The target is the enamine deaminase RidA from Chloroflexota: MAIERSNPSALANPPGYSHVVKDGTTIYVAGQLARNNKGETVGEGNFAAQAEQVFKNVQAALESVGSDMHHIMKMNVFMTHREDIPEYRVIKSKFVPDNDLPVSTLILCSGLADPVFRIEVEVIATIA

The starting binder is a nanobody, numbered sequentially along its chain: QVQLVESGGGLVQAGGSLRLSCAASGSISDVLASGWYRQAPGKQRELVAAIMKSGRIIYADSVKGRFTISRDNAKNTVYLQMNSLKPGDTAVYYCNLILWVRGALRDYWGQGTQVTVSS

Here is the predicted structure of the unmutated complex.
């Protein structure tokens, strides 16, 4: 079977979806929120802490299936506050390699699944 | 128009210190973030340190505890104190400002200053 679904132990249990789906060499990572592997909210009131946790979750998801942050093809970014964008750019630069930039969409939306969250990131990547 | 002028780079022995300065001039308003990035030959440009308008400071893990970013808002200047320098810190260091200009975010970059750490 070409499609593999997984929920890495580094991520919290997902209600009603898979964190990672691999179809051959293509990897889909579900939108990551500022939750640690125990399902606890990280960085309430602190955008930088939320963004760091979100990118750590993306990294863990990719590494669990033979990929990494250098192999992201597409990044979709959902944020709720325009004033966080400068800090998003700074935090992203810690995780997303400058020479291997993915195509990217950033949207300011009215809210995420829980109003405490200020950022959600989903990616499509290829294996390393 | 905004210009960034970096200074303070140079050659230093391992274990030494340098202090970089980045002076911004021109129509400076609504500075949302200022910071330092670096790029070694053949490597990706990476964050070193940034300070947000709010005062929140972000460091790359590789420099935390050794480098200190600060700013002087009256002079529109951002500083990077680099202590305990290692050969791996050798790179061109670039100053960056993110400003809010007429409803849009604008990035401004300096020309870079070379830091070379000899073993």
């Amino acid at each position: 079977m070409a499609i593999e679904r997984s929920n890495p132990s580094a991520l919290a249990n997902p209600p009603g979806y898979s964190h990672v789906v691999k179809d051959g060499t293509t990897i889909y990572v579900a939108g990551q929120l500022a939750r640690n592997n125990k399902g606890e909210t990280v960085g309430e009131g602190n955008f930088a802490a939320q963004a760091e946790q979100v990118f750590k979750n993306v990294q863990a998801a990719l590494e669990s299936v033979g990929s990494d942050m250098h192999h992201i093809m597409k990044m979709n970014v959902f944020m709720t506050h325009r004033e966080d964008i400068p800090e998003y750019r700074v935090i992203k630069s810690k995780f997303v390699p400058d020479n291997d930039l993915p195509v990217s969409t950033l949207i300011l939306c009215s809210g995420l699944a829980d109003p405490v969250f200020r950022i959600e990131v989903e990616v499509i990547a290829t294996i390393a | 128009q905004v210009q960034l002028v970096e200074s303070g780079g140079g050659l230093v022995q391992a274990g030494g210190s340098l202090r970089l300065s980045c002076a911004a001039s021109g129509s400076i308003s609504d500075v949302l973030a200022s910071g330092w990035y670096r790029q070694a030959p053949g490597k990706q440009r990476e964050l070193v340190a940034a300070i947000m308008k709010s005062g929140r400071i972000i460091y790359a893990d590789s420099v935390k505890g050794r480098f200190t970013i600060s700013r002087d808002n009256a002079k529109n200047t951002v500083y990077l104190q680099m202590n305990s320098l290692k050969p791996g810190d050798t790179a061109v260091y670039y100053c960056n400002l993110i400003l809010w200009v007429r409803g849009a975010l604008r990035d401004y970059w300096g020309q870079g200053t070379q830091v070379t750490v000899s073993s």

The site is a largely helical patch of the target, where nonpolar Ile85, Pro86, Val90 and Ile91 lie among charged Glu87, Arg89 and Lys94. The nanobody meets it with all three CDR loops and part of its framework. All structures and outcomes here are computed predictions, plausible but untested by experiment.

What happens with Ile58Arg and Tyr59Glu in CDR2? The variant scores far below the starting design, and no reliable pose emerges. Ile58 lies against the target's Glu87, Val90 and Ile91, while Tyr59 only grazes target Lys94. A charge may be unwelcome on that mostly nonpolar surface, though either substitution could be responsible.

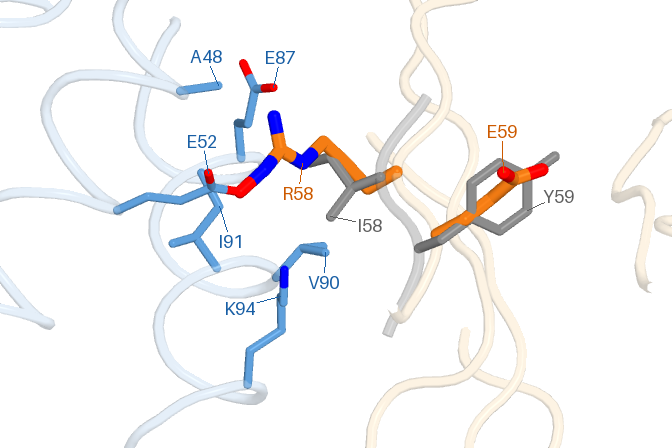
Ile58Arg and Tyr59Glu near target Glu87, Val90, Ile91 and Lys94, with old side chains gray, new ones orange and target residues blue. Here and below, any dashes link polar atoms that lie close in one sampled model; some don't hold up in repeat predictions, and the text doesn't count them.

How do Leu32Met in CDR1 and Ala50Trp in CDR2 fare? They are predicted to be severely damaging, leaving the complex uncertain. Leu32 rests on the target's Pro86 and Ala50 on its Val90. Tryptophan may not fit where a methyl group sits.

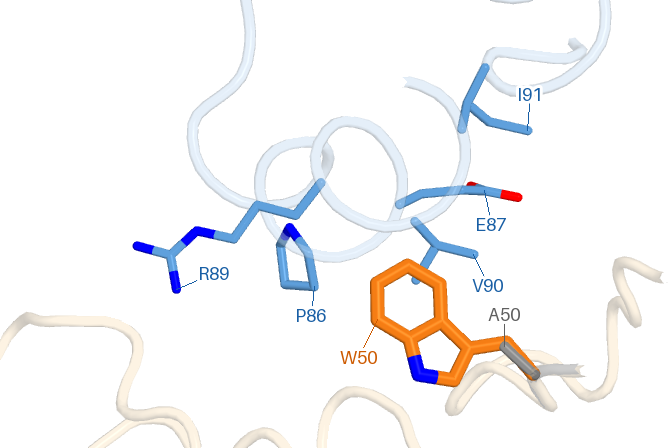
Ala50Trp near target Pro86 and Val90, overlaid on the earlier pose.

What about Met52Ile and Arg56Thr, both in CDR2? This variant scores below the start. Ile52 keeps methionine's contacts with target Glu87 and Val90. Thr56, however, only brushes the target, giving up arginine's salt bridge to Glu87 and hydrogen bond to Asn46, the likelier cost. The binder's Leu105 also loses target Arg89.

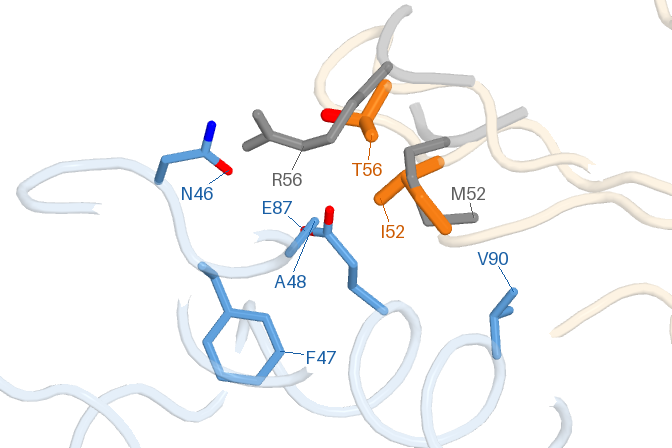
Met52Ile and Arg56Thr beside target Asn46, Glu87 and Val90.

What follows from Ala50Asp in CDR2 with Asp107Asn in CDR3? The pair scores far below the start and cannot be placed with confidence. Asp50 would bring a charge against the target's nonpolar Val90, and neutral Asn107 cannot keep the salt bridge to target Arg89. Either could matter.

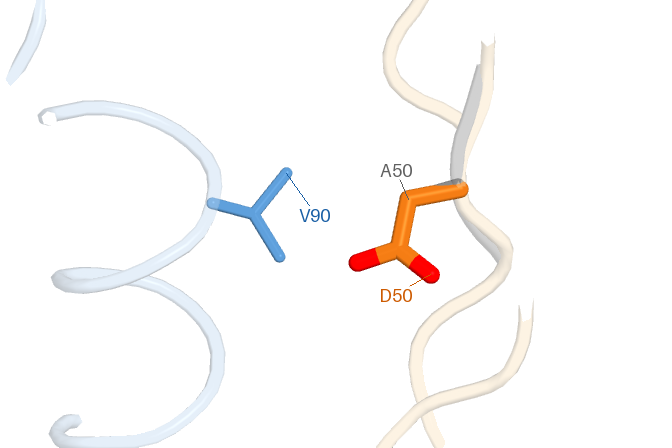
Ala50Asp beside target Val90, overlaid on the earlier pose.

And Met52Gly in CDR2 with Leu105Asp in CDR3? The prediction is again severe damage, without a dependable pose. Met52 covers the target's Glu87 and Val90, and Leu105 its Ile85, Pro86 and Arg89, so the variant probably removes too much nonpolar packing.

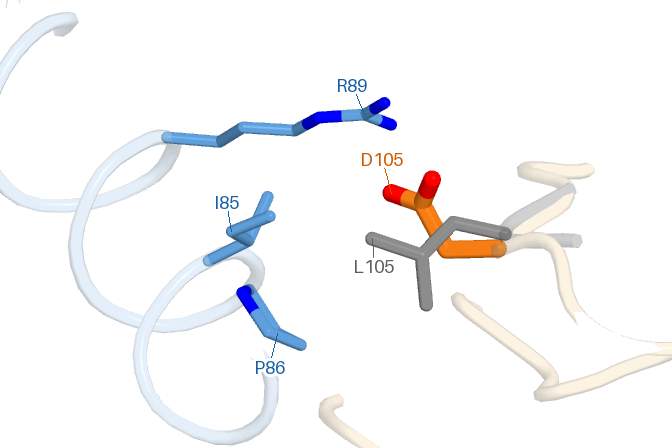
Leu105Asp near target Ile85, Pro86 and Arg89, overlaid on the earlier pose.

Where do Arg56Ser and Ile58Leu take CDR2? They score below the start. Ser56 scarcely reaches target Glu87 and loses both of arginine's polar bonds, while Leu58 keeps only target Ile91 of isoleucine's three partners. The binder's Tyr37 gains target Ser93 and its Asp61 pairs with target Lys94, apparently without making up the loss.

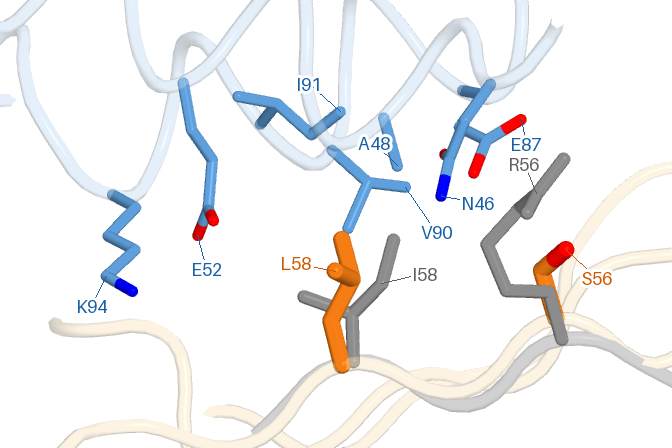
Ile58Leu and Arg56Ser near target Asn46, Glu87, Val90 and Ile91.

What do Ser54Thr in CDR2 and Ile98Met in CDR3 bring? They are predicted to be advantageous, and this variant becomes the working design. Neither residue at 54 touches the target steadily. Met98 keeps isoleucine's contact with target Pro86 and adds Arg89, so its longer, flexible chain is the likelier contributor.

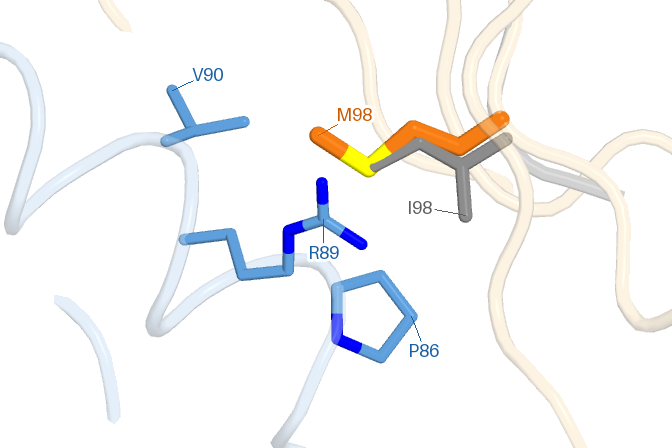
Ile98Met beside target Pro86, Arg89 and Val90.

How does this design respond to Leu32Phe in CDR1 with Ile58Leu in CDR2? It scores far below its parent, with no trustworthy pose. An aromatic ring may crowd the target's Pro86, and leucine's different branching may fit target Val90 and Ile91 less closely.

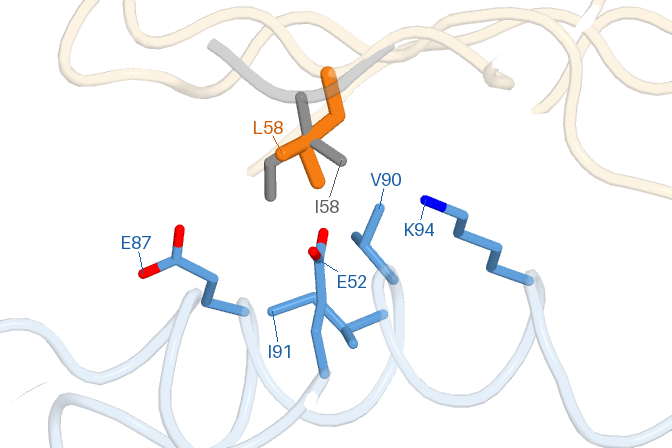
Ile58Leu near target Glu87, Val90 and Ile91.

Suppose Leu32Phe comes with Leu105Asp in CDR3 instead? This is predicted to be severely damaging. Phe32 still touches target Pro86. Asp105 forms a salt bridge with target Arg89 but abandons leucine's packing on Ile85 and Pro86, and binder Gln44 and Arg56 each lose a hydrogen bond. A new charge pair need not repay what is given up.

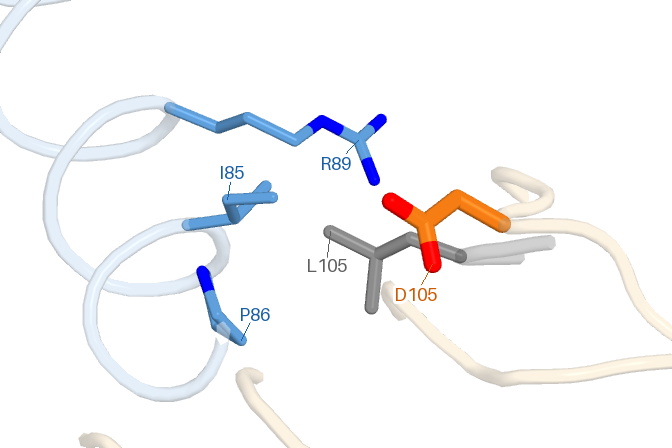
Leu105Asp beside target Ile85, Pro86 and Arg89.

What comes of Thr54Ser and Arg56Tyr in CDR2? The variant scores above the working design and replaces it. Tyr56 trades arginine's bonds to target Asn46 and Glu87 for packing on Ala48 and Ala49 and a hydrogen bond to Glu52. The restored Ser54 now hydrogen-bonds to target Glu87, and binder Tyr37 to target Ser93. The binder's Met52 gains Ala48 and Ile91, while its Leu47 and Ala50 leave Val90. Tyrosine plausibly suits this spot by offering both a flat ring and a hydroxyl.

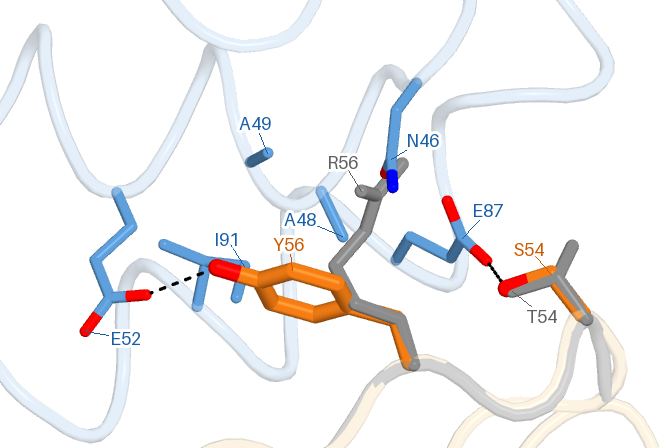
Arg56Tyr and Thr54Ser near target Ala48, Ala49, Glu52 and Glu87, with the earlier binder overlaid on the variant's pose.

What is the effect of Tyr56Met in CDR2 with Met98Phe in CDR3? The result scores far below the working design, and its placement is uncertain. Met56 cannot supply tyrosine's hydrogen bond to target Glu52, and rigid Phe98 may fit target Pro86 and Arg89 less well than methionine.

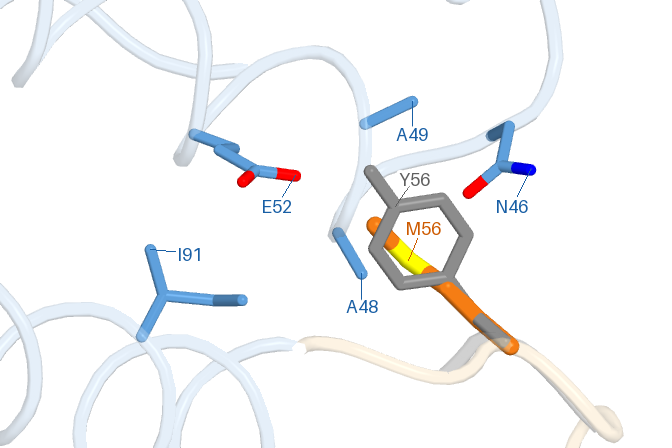
Tyr56Met near target Ala48, Ala49 and Glu52, overlaid on the earlier pose.

How about Ile58Ala in CDR2 and Asp107Val in CDR3? Severe damage is predicted. Ile58 now packs against the target's Glu52, Ile91 and Lys94, whereas alanine only skims Val90 and Lys94. Position 107 hardly touches target Arg89 either way, which points toward lost bulk at 58. Binder Tyr37 and Met52 also lose contacts.

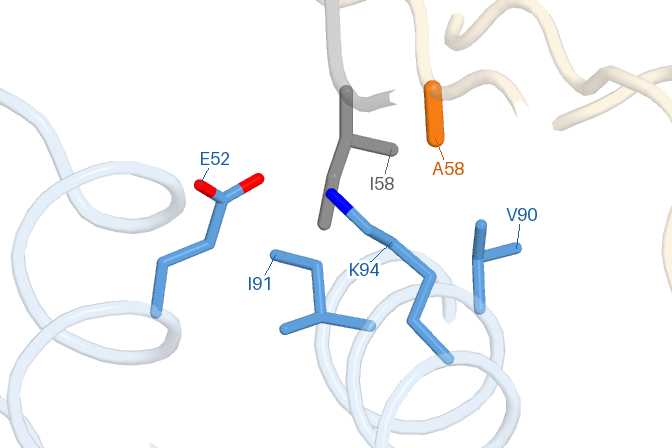
Ile58Ala near target Glu52, Val90, Ile91 and Lys94.

And Ile58Met with Asp107Asn at the same positions? They also score far below the working design. Met58 keeps target Ile91 and Lys94 but loses Glu52, Asn107 has no steady contact, and binder Asp61 loses its salt bridge to Lys94. These modest changes do not fully explain so large a drop.

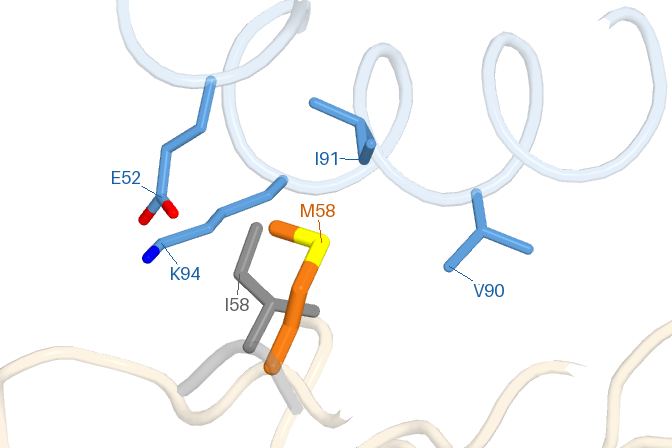
Ile58Met near target Glu52, Ile91 and Lys94.

What do Leu32Ser in CDR1 and Leu105Ile in CDR3 do? They are predicted to be advantageous and are carried forward. Ser32 still touches target Pro86, and Ile105 keeps Pro86 while exchanging Arg89 for Ile85. The binder's Trp100 gains target Arg82 and Glu83, although its Met52 loses Ala48 and its Ile58 loses Glu52. The pair may let CDR3 settle more closely, but their separate effects are unknown.

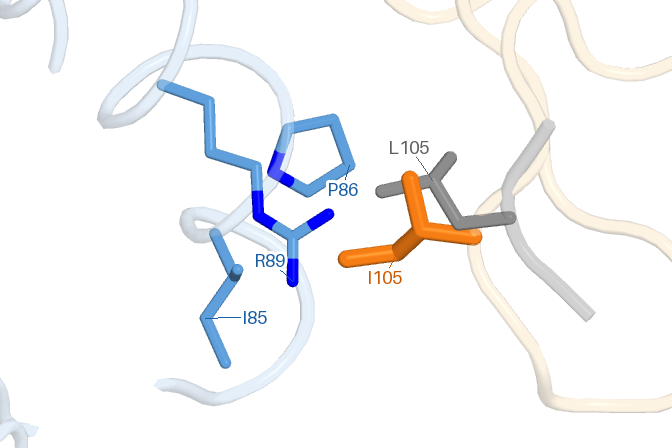
Leu105Ile beside target Ile85, Pro86 and Arg89.

What happens with Gly103Ala and Ile105Tyr in CDR3? They are predicted to be tolerated, scoring about level with the working design, which is retained. Position 103 has no steady contact before or after. Tyr105 keeps target Ile85 and Pro86 and adds packing and a hydrogen bond to Arg89, yet the extra contacts bring no clear gain.

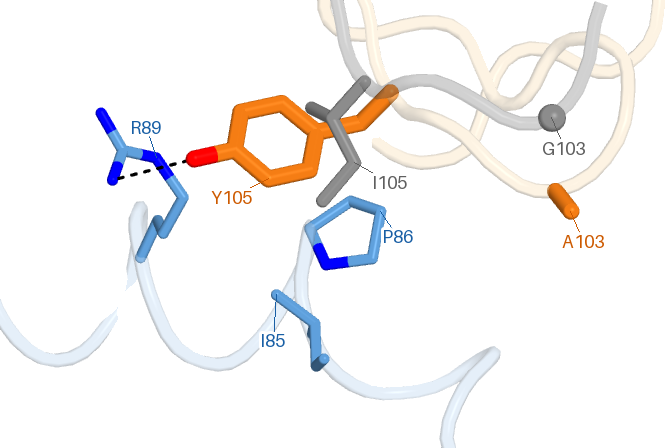
Ile105Tyr and Gly103Ala, with target Ile85, Pro86 and Arg89.

The best design overall carries Leu32Ser, Arg56Tyr, Ile98Met and Leu105Ile, and scores far above the start, with a confidently predicted interface: QVQLVESGGGLVQAGGSLRLSCAASGSISDVSASGWYRQAPGKQRELVAAIMKSGYIIYADSVKGRFTISRDNAKNTVYLQMNSLKPGDTAVYYCNLMLWVRGAIRDYWGQGTQVTVSS

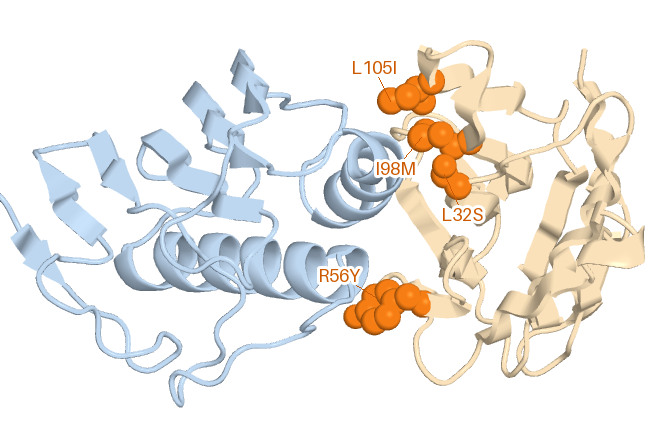
The final complex, with the target pale blue, the binder pale orange and the substituted side chains as orange spheres.

What, then, does this target want? The predictions favor nonpolar cover for its Ile85, Pro86, Val90 and Ile91, supplied by binder Met52, Ile58, Met98, Trp100 and Ile105, with tyrosine tolerated at 105 and small Ser32 beside Pro86. Around that core they favor binder Tyr56 reaching target Ala48, Ala49 and Glu52, framework Tyr37 hydrogen-bonding to target Ser93, and framework Gln44 bonding to the backbone of target Asp98 and Asn99.

They disfavor charge at binder positions 50, 58 and 105, bulky rings at 32, 50 and 98, short side chains at 56, and replacing Ile58 or Asp107. Because every variant changes two residues, each of these preferences remains an inference.